The target is the hydroxyphenylacetyl-CoA thioesterase PaaI from Ilumatobacter sp.

Target sequence: MHGRDPSAEAFGISVVDAGPGTATVEMRVAPWMCNGLGTCHGGVVFTLADSAMAFASNGGGEVAFAVAASVDLVAPASEGDVLRATATEQWSGGRTGLYDATVTRDDGSTVAVFRGRVRRTGATVLGTTVLEGDGS

Starting nanobody binder, numbered sequentially rather than by an antibody scheme: QVKLEESGGGLVQAGGSLRLSCAASGRLFSNDIVGWFRQTPGKERELVAAILSIGGRTHYADSVKGRFTISRDNAKSTVYLQMNSLKPEDTAVYYCAALGVLGAPGYWGPGTQVTVSS

This is the structural model for those sequences.
């Protein structure tokens, strides 16, 4: 899918690691991401976890998109925190992939737990069909 | 192929207004975080305004609060930056960027020049 994402860098998200069905992304919580109390908006936390799933599910070049996702925000994140989201494929069948992701602070504490489902399209990035190319 | 394209830049006198548009081809913006950034030569890009997911939460840099308004038209897959009361220090190349969700990669546009004459 993509090894670098220049817009993710502008938003402060970097890919730490990625492999088949797994990816870790990292982000420092910037002031603009926070409410007036200095707490990172839950939507930003969700987007970080979703980005991890996107890298994990699209890392082989086949286009996949989320069809359902949920997040449980279990602790606040604050300005200056470094958040890490790791997504791992939990199940794959047909064109469906299920992913779990955990968002942690740099001290290892959990900020959020995420579950998502993707649908694989059978196409590569930019429209090439993956299934005929799988046999390499 | 999804691409972002900025438009609406140009030359304007101080105190004037411009409206920038950031249009996406081939994809809805509705869940993306979209930001407008600006850059002057030799400096890092700075975030000017952002619009978060559905619900329309917005953020502005202190230097533009009260003068700039970001908005989203999901039907047109377009994000706007209304820039009022422009100052010479607003002169920069303005870029839109989207942090893709739902399997989409993130995007930058190529940028549009805004020049504010004194």
């Amino acid at each position: 899918m993509h090894g670098r994402d220049p817009s993710a860098e502008a938003f402060g998200i970097s890919v730490v690691d990625a492999g088949p069905g797994t990816a870790t992304v990292e982000m420092r919580v910037a002031p603009w991401m926070c409410n007036g109390l200095g707490t990172c908006h839950g939507g930003v936390v969700f987007t970080l976890a979703d980005s991890a799933m996107a890298f994990a599910s699209n890392g082989g070049g086949e286009v996949a998109f989320a069809v359902a996702a949920s997040v449980d925000l279990v602790a606040p994140a604050s300005e200056g925190d470094v958040l890490r989201a790791t997504a791992t494929e939990q199940w794959s069948g047909g064109r469906t992939g299920l992913y779990d992701a955990t968002v942690t602070r740099d001290d290892g504490s959990t900020v959020a737990v995420f579950r998502g489902r993707v649908r694989r399209t059978g196409a590569t990035v930019l429209g090439t069909t993956v299934l005929e190319g799988d046999g390499s | 192929q999804v691409k972002l394209e900025e438009s609406g830049g140009g030359l304007v006198q101080a105190g004037g207004s411009l409206r920038l548009s950031c249009a996406a081809s081939g994809r809805l913006f509705s869940n993306d975080i979209v930001g407008w950034f600006r850059q002057t030569p030799g400096k890092e890009r700075e975030l000017v305004a952002a619009i978060l997911s559905i619900g329309g939460r917005t953020h502005y840099a202190d230097s533009v609060k009260g003068r700039f308004t970001i908005s989203r038209d999901n039907a047109k897959s377009t994000v706007y930056l209304q820039m009022n009361s422009l100052k010479p220090e607003d002169t920069a190349v303005y870029y839109c960027a989207a942090l893709g969700v739902l399997g989409a990669p993130g995007y930058w546009g190529p940028g549009t020049q805004v020049t504010v004459s004194s």

All structures and binding effects described here are computed, and none has been measured.

## Variant 1

In the binder's CDR2, Leu52 packs against target Trp32, His41 and Val44, while Gly100 in CDR3 grazes target Asp50. Does L52D/G100D impair predicted binding?

Yes, binding is predicted to suffer, and no reliable pose emerges. One new carboxylate may be stranded in a largely nonpolar patch and the other repelled by target Asp50, though their effects cannot be separated here.

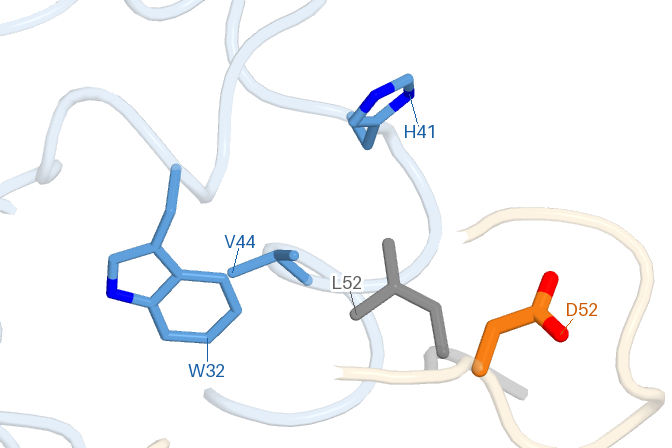
L52D, laid onto the parent's pose near target Trp32, His41 and Val44, with the old side chain gray, the new one orange and target residues blue. Throughout, dashed lines are the polar contacts of just the one model drawn; the text counts only contacts that most of the models share.

## Variant 2

Binder Ala50 in CDR2 rests on target Trp32, and Gly103 in CDR3 brushes target Ala54, Asn58, Ala64 and Ala66. Suppose someone swapped in A50W/G103A. Would that be an upgrade for predicted binding?

No, it is a predicted downgrade, with the binder's placement uncertain. A bulky indole may not fit where a methyl group meets target Trp32, but G103A could also contribute.

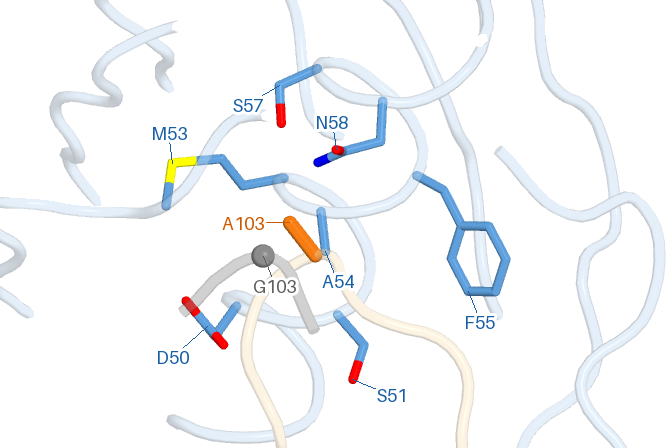
G103A, laid onto the parent's pose near target Asp50, Ala54 and Asn58.

## Variant 3

Binder Gly35 in CDR1 lies just within reach of target Phe11, and Gly103 makes only glancing contacts around target Ala54. How does G35R/G103W change predicted affinity?

It probably lowers it, and the model settles on no pose. Both glycines give way to very large residues, so crowding at either site is plausible.

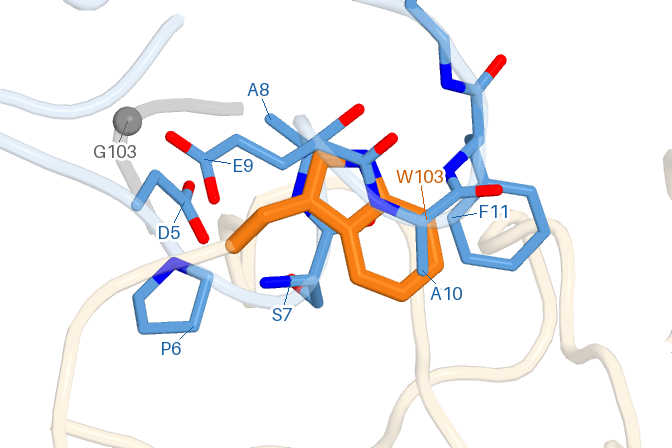
G103W, laid onto the parent's pose beside target Asp5 through Gly12.

## Variant 4

Binder Gly106 in CDR3 hydrogen-bonds through its backbone to target Asp5. Does G106L impair predicted binding?

Yes, the prediction is weaker binding, without a dependable pose. Leucine can make backbone hydrogen bonds too, so the likelier problem is its bulk or its narrower range of backbone angles.

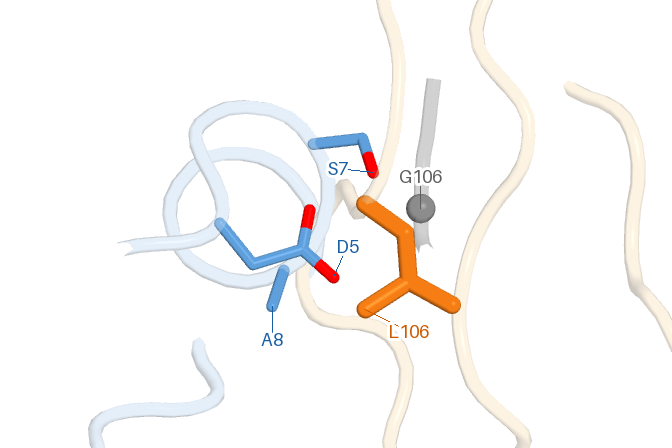
G106L, laid onto the parent's pose near target Asp5, Ser7 and Ala8.

## Variant 5

Binder Val101 in CDR3 lightly touches target Thr47 and Asp50. Would swapping in V101I be an upgrade for predicted binding?

No, the prediction is more of a wash, although the pose is uncertain. An extra carbon on a similarly branched, loosely engaged side chain probably changes little. The parent sequence keeps valine.

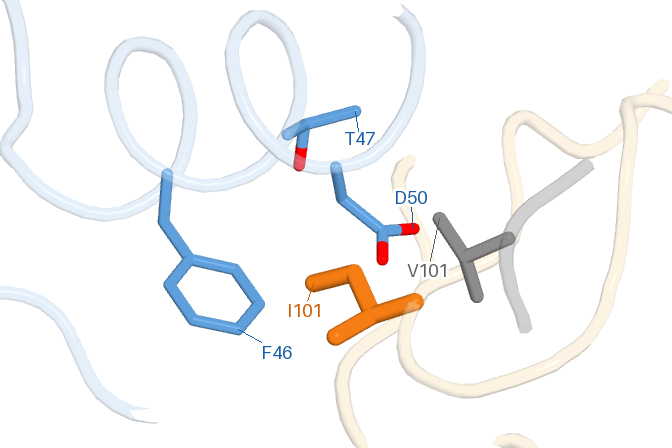
V101I near target Phe46, Thr47 and Asp50.

## Variant 6

Binder Ala50 sits against target Trp32, and Gly103 skims target Ala54 and its surroundings. How does A50M/G103Y change predicted affinity?

It probably lowers it, leaving no trustworthy pose. Even flexible methionine may be too long beside target Trp32, but the tyrosine could equally be responsible.

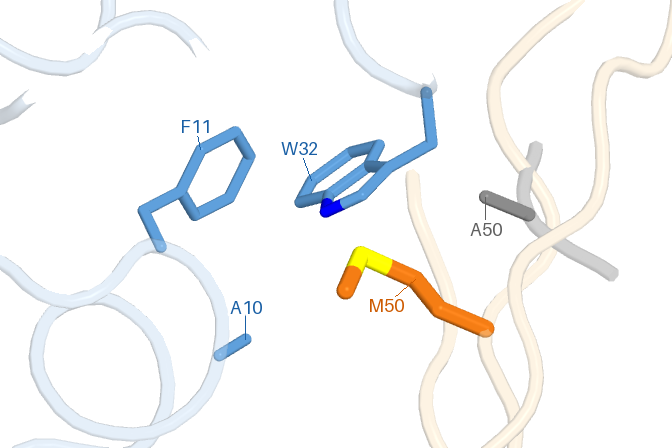
A50M near target Ala10, Phe11 and Trp32.

## Variant 7

In the binder's CDR3, Leu99 packs among target Ala8, Phe11, Ile13 and Thr47, and the backbone of Tyr107 hydrogen-bonds to target Ser7. Does L99I/Y107H impair predicted binding?

Yes, computed binding is impaired, and the docking is unresolved. Isoleucine branches closer to the backbone and may fit this mostly hydrophobic site less well. An effect of the histidine cannot be excluded.

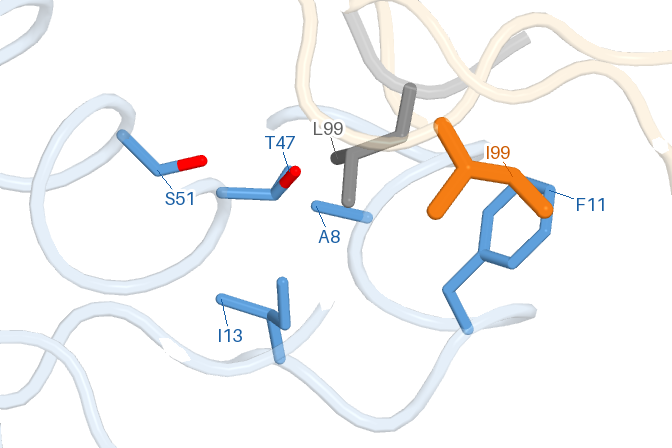
L99I, laid onto the parent's pose among target Ala8, Phe11, Ile13 and Thr47.

## Variant 8

Binder Gly35 grazes target Phe11, and Ala98 in CDR3 makes a backbone hydrogen bond to target Ser7. Suppose someone swapped in G35K/A98V. Would predicted binding get an upgrade?

No, the model gives a downgrade and cannot place the binder reliably. Lysine may put bulk and charge beside the target's aromatic ring, or valine may disturb the base of CDR3.

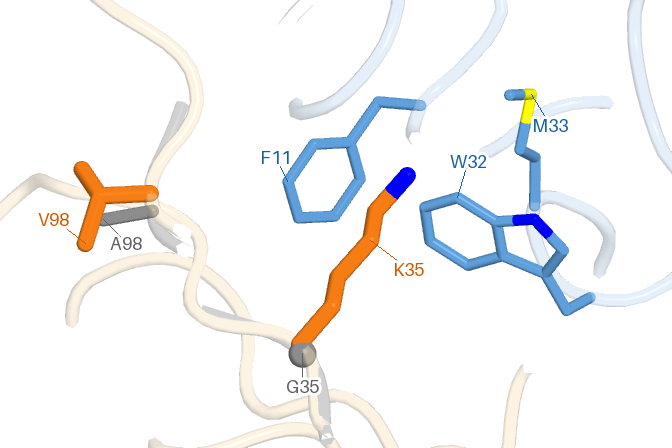
G35K/A98V, laid onto the parent's pose near target Phe11, Trp32 and Met33.

## Variant 9

Binder Arg57 in CDR2 both packs against and hydrogen-bonds to target His41. How does R57L change predicted affinity?

It probably lowers it, and no convincing pose is found. Leucine is shorter and has no polar tip, which suggests that this site benefits from arginine's reach or its ability to donate hydrogen bonds.

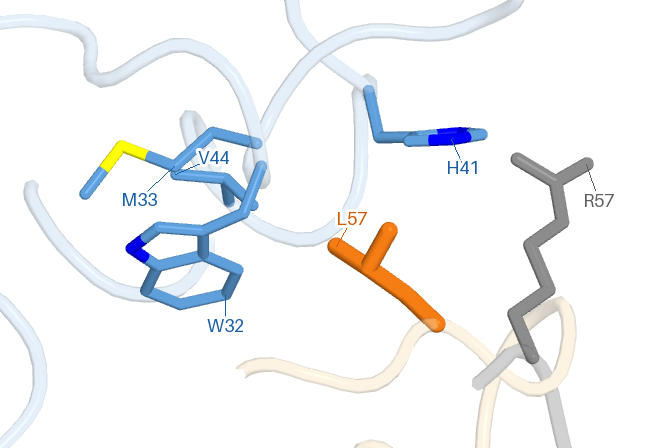
R57L near target Trp32, Met33, His41 and Val44.

## Variant 10

Binder Gly35 only brushes target Phe11, whereas Arg57 engages target His41 directly. Does G35T/R57S impair predicted binding?

Yes, binding is expected to weaken, with the pose in doubt. Serine is polar but may be too short to stand in for arginine. Threonine could also crowd target Phe11.

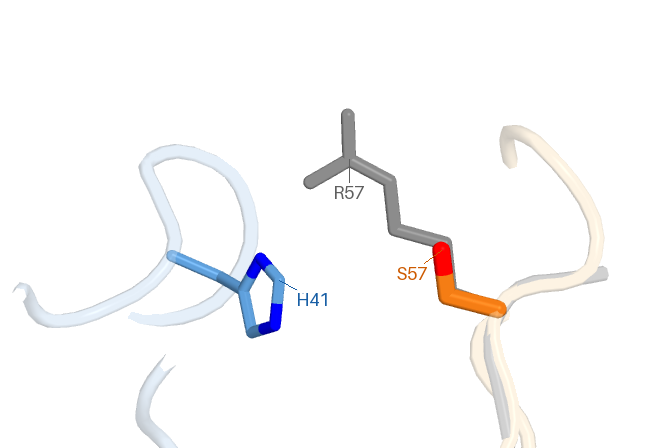
R57S, laid onto the parent's pose beside target His41.

## Variant 11

Binder Leu99 nestles against target Ala8, Phe11, Ile13 and Thr47, and Val101 skims target Thr47 and Asp50. Would L99Y/V101I be an upgrade for predicted binding?

No, it is a computed downgrade with no settled pose. Because V101I alone makes little difference, the tyrosine is the likely cause. Its rigid ring and hydroxyl may not suit the space that leucine fills.

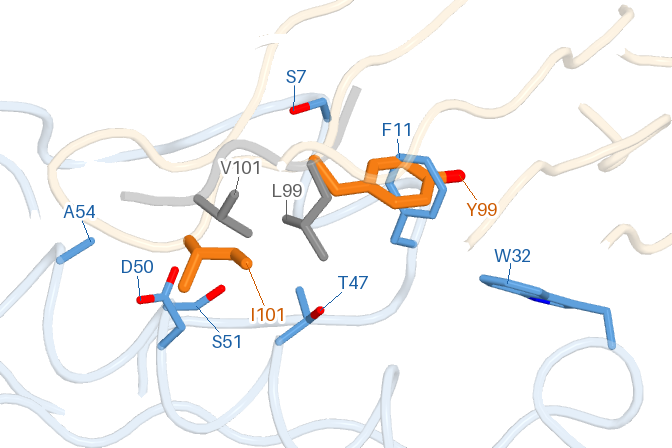
L99Y/V101I, laid onto the parent's pose near target Phe11, Thr47 and Asp50.

## Variant 12

Ala97 and Leu99 in the binder's CDR3 both pack against target Phe11, and the leucine also reaches target Ala8, Ile13 and Thr47. How does A97V/L99F change predicted affinity?

It probably lowers it, and the binder's position is unclear. Both mutations stay hydrophobic but add volume, so the area around target Phe11 may already be full.

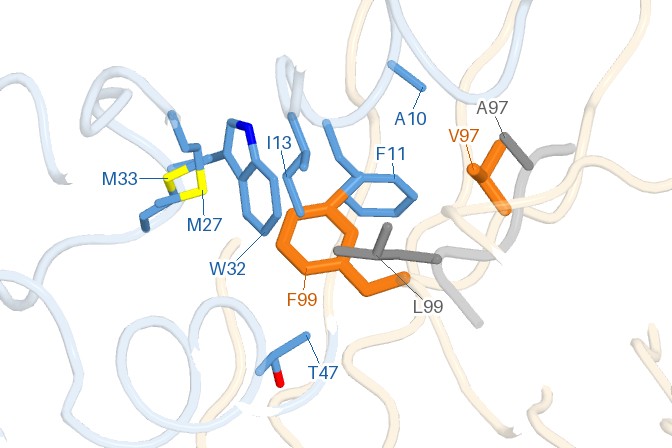
A97V/L99F near target Ala10, Phe11, Ile13 and Thr47.

## Variant 13

Binder Asp32 in CDR1 has no consistent target contact, and Val101 only grazes target Thr47 and Asp50. Does D32E/V101P impair predicted binding?

No, it improves predicted binding, and this variant becomes the parent sequence. Binder Pro101 packs against target Asp50, while Glu32 still has no steady partner. Binder Gly106 gains a backbone-to-backbone hydrogen bond with target Ser7, and Tyr107 now packs against target Arg4 and Pro6. Hydrogen bonds from binder Arg57, Ala98 and Leu102 to target His41, Ser7 and Asp50, respectively, are lost. Proline may favor a useful CDR3 shape, but neither mutation is tested alone.

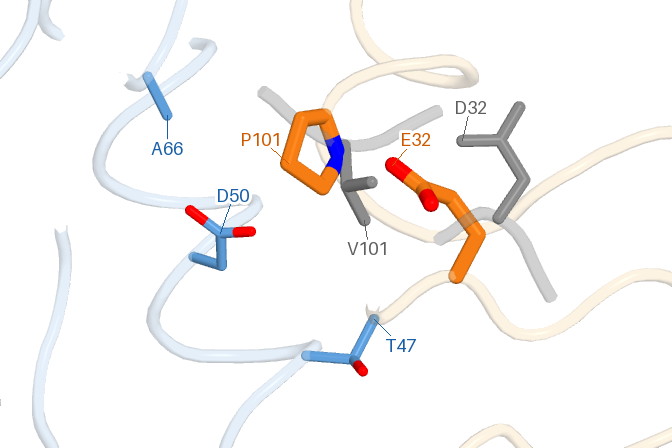
D32E/V101P, shown with target Thr47, Asp50 and Ala66.

## Variant 14

In the new parent sequence, binder Ile33 in CDR1 packs against target Trp32. Suppose someone swapped in I33Y. Would that be an upgrade for predicted binding?

No, it is a large predicted downgrade, and no credible pose remains. Tyrosine is probably too long and rigid for the space beside the target's indole ring.

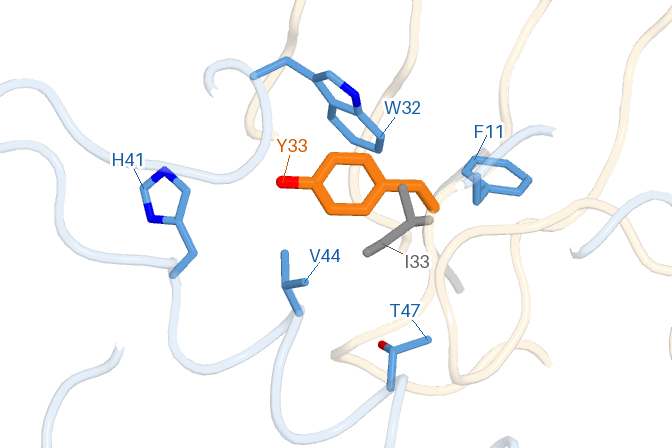
I33Y, laid onto the parent's pose near target Phe11, Trp32 and Thr47.

## Variant 15

Gly103 and Ala104 in the binder's CDR3 have no consistent target contacts in the parent sequence. How does G103S/A104S change predicted affinity?

It probably raises it, and both serines join the parent sequence. Binder Ser104 packs against and hydrogen-bonds to target Asp50 and Ser51, also using its backbone for Asp50, which Ser103 just brushes. The pose shifts: binder Ala98 regains its bond to target Ser7, and Pro105 packs on target Pro6 and takes over from Gly106 in bonding to the Ser7 backbone. Binder Leu47 and Pro101 lose their packing on target Trp32 and Asp50, respectively. A small hydroxyl plausibly suits this polar stretch of helix, though neither serine can be credited alone.

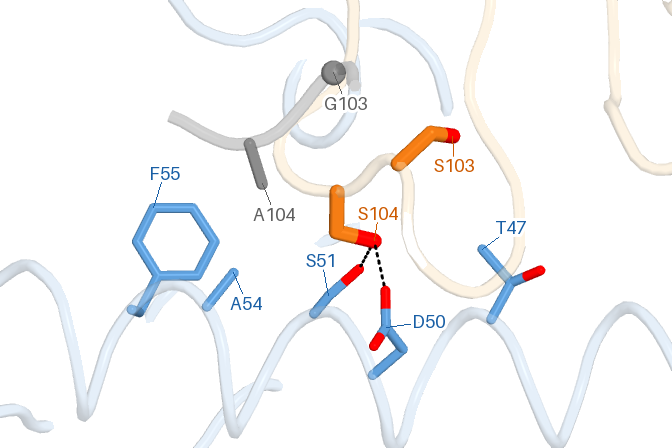
G103S/A104S near target Asp50, Ser51 and Ala54.

## Variant 16

Binder Leu99 now packs against target Ala8, Phe11 and Thr47, and Ser104 hydrogen-bonds to target Asp50 and Ser51. Does L99F/S104K impair predicted binding?

Yes, predicted binding falls sharply, and the model finds no clear pose. Lysine could in principle pair with target Asp50, but may be too long for serine's place. Phenylalanine may also crowd target Phe11.

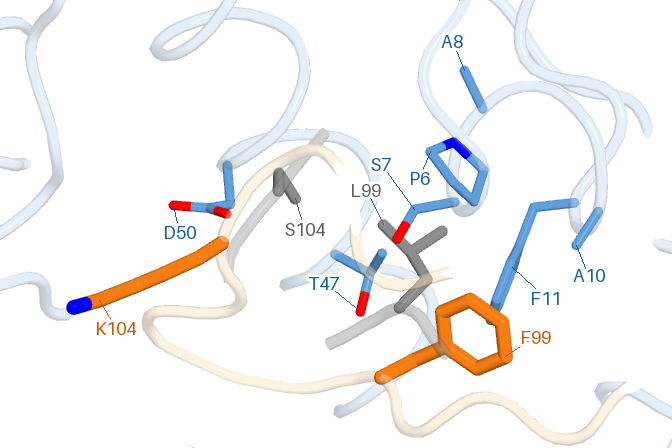
L99F/S104K near target Ala8, Phe11, Thr47 and Asp50.

## Variant 17

Binder Leu52 rests against target Trp32 and His41 in the parent sequence. Would L52D on its own be an upgrade for predicted binding?

No, it is a severe predicted downgrade with no reliable docking. Aspartate probably gives up hydrophobic packing and buries a charge beside the target's rings. This mutation could therefore account for the loss in variant 1, although the parent differs.

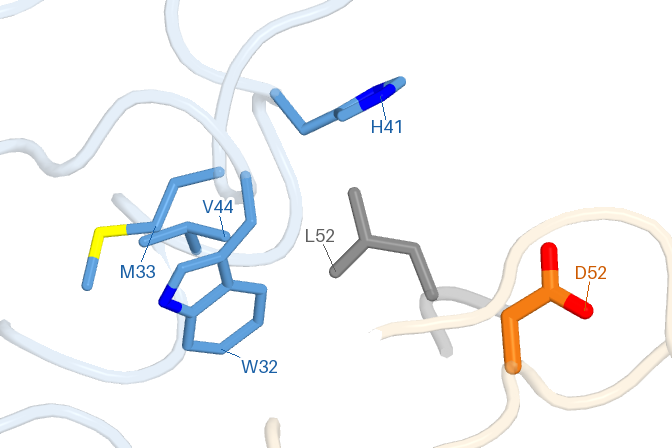
L52D near target Trp32, Met33, His41 and Val44.

## Variant 18

Binder Pro105 in CDR3 packs against target Pro6, Ala54 and Phe55, and makes backbone-to-backbone hydrogen bonds with target Ser7 and Ala8. How does P105G change predicted affinity?

It probably raises it by a wide margin, and the mutation is kept. Gly105 retains both backbone bonds while giving up the ring's packing. Binder Glu32 now packs against target Gly43, Pro101 against target Thr47, and Arg57 against target Trp32 instead of Asn35. Binder Ser104 loses its packing and side-chain bond with target Asp50. Glycine's freedom may let the loop seat better, though the contacts alone do not explain so large a gain.

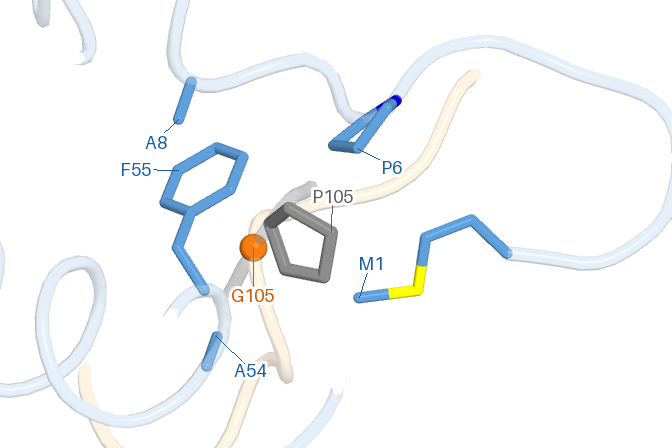
P105G near target Pro6, Ala8, Ala54 and Phe55.

## What the predictions favor

The best design overall carries D32E/V101P/G103S/A104S/P105G. It is predicted to bind far better than the starting nanobody, and its interface is modelled with confidence.

Final sequence: QVKLEESGGGLVQAGGSLRLSCAASGRLFSNEIVGWFRQTPGKERELVAAILSIGGRTHYADSVKGRFTISRDNAKSTVYLQMNSLKPEDTAVYYCAALGPLSSGGYWGPGTQVTVSS

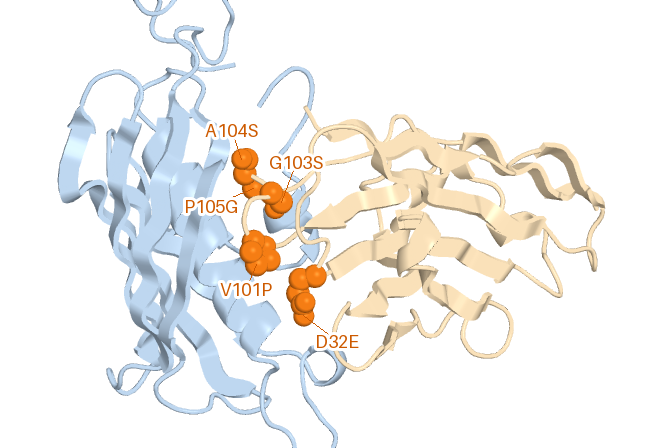
The whole final complex, with the target pale blue, the binder pale orange and side chains that differ from the start as orange spheres.

The predictions favor closely fitted nonpolar side chains around two aromatic residues on the target's helices. Target Phe11 is covered by binder Ile33, Phe37, Ala97 and Leu99. Target Trp32 is covered by binder Ile33, Ala50, Leu52, Arg57 and His59, with the long, polar Arg57 also bonding to the backbone of target Cys34.

In CDR3, the predictions favor compact residues and backbone hydrogen bonds. Binder Ala98, Gly105 and Tyr107 bond to target Ser7, Gly105 also to target Ala8, and Leu102 to target Asp50. Binder Pro101 packs against target Phe46 and Thr47, while Leu102 and Ser104 lie along the target strand from Phe65 to Ala69, where the serine bonds to the backbone of Ala66.

The clearest changes to avoid in the binder are aspartate at 52, tyrosine at 33, leucine at 57 or 106, and a return to proline at 105. Replacing Leu99, enlarging Gly35, Ala50 or Ala97, and placing large side chains at 103 or 104 also look unfavorable in the predictions, though that evidence comes only from paired mutations.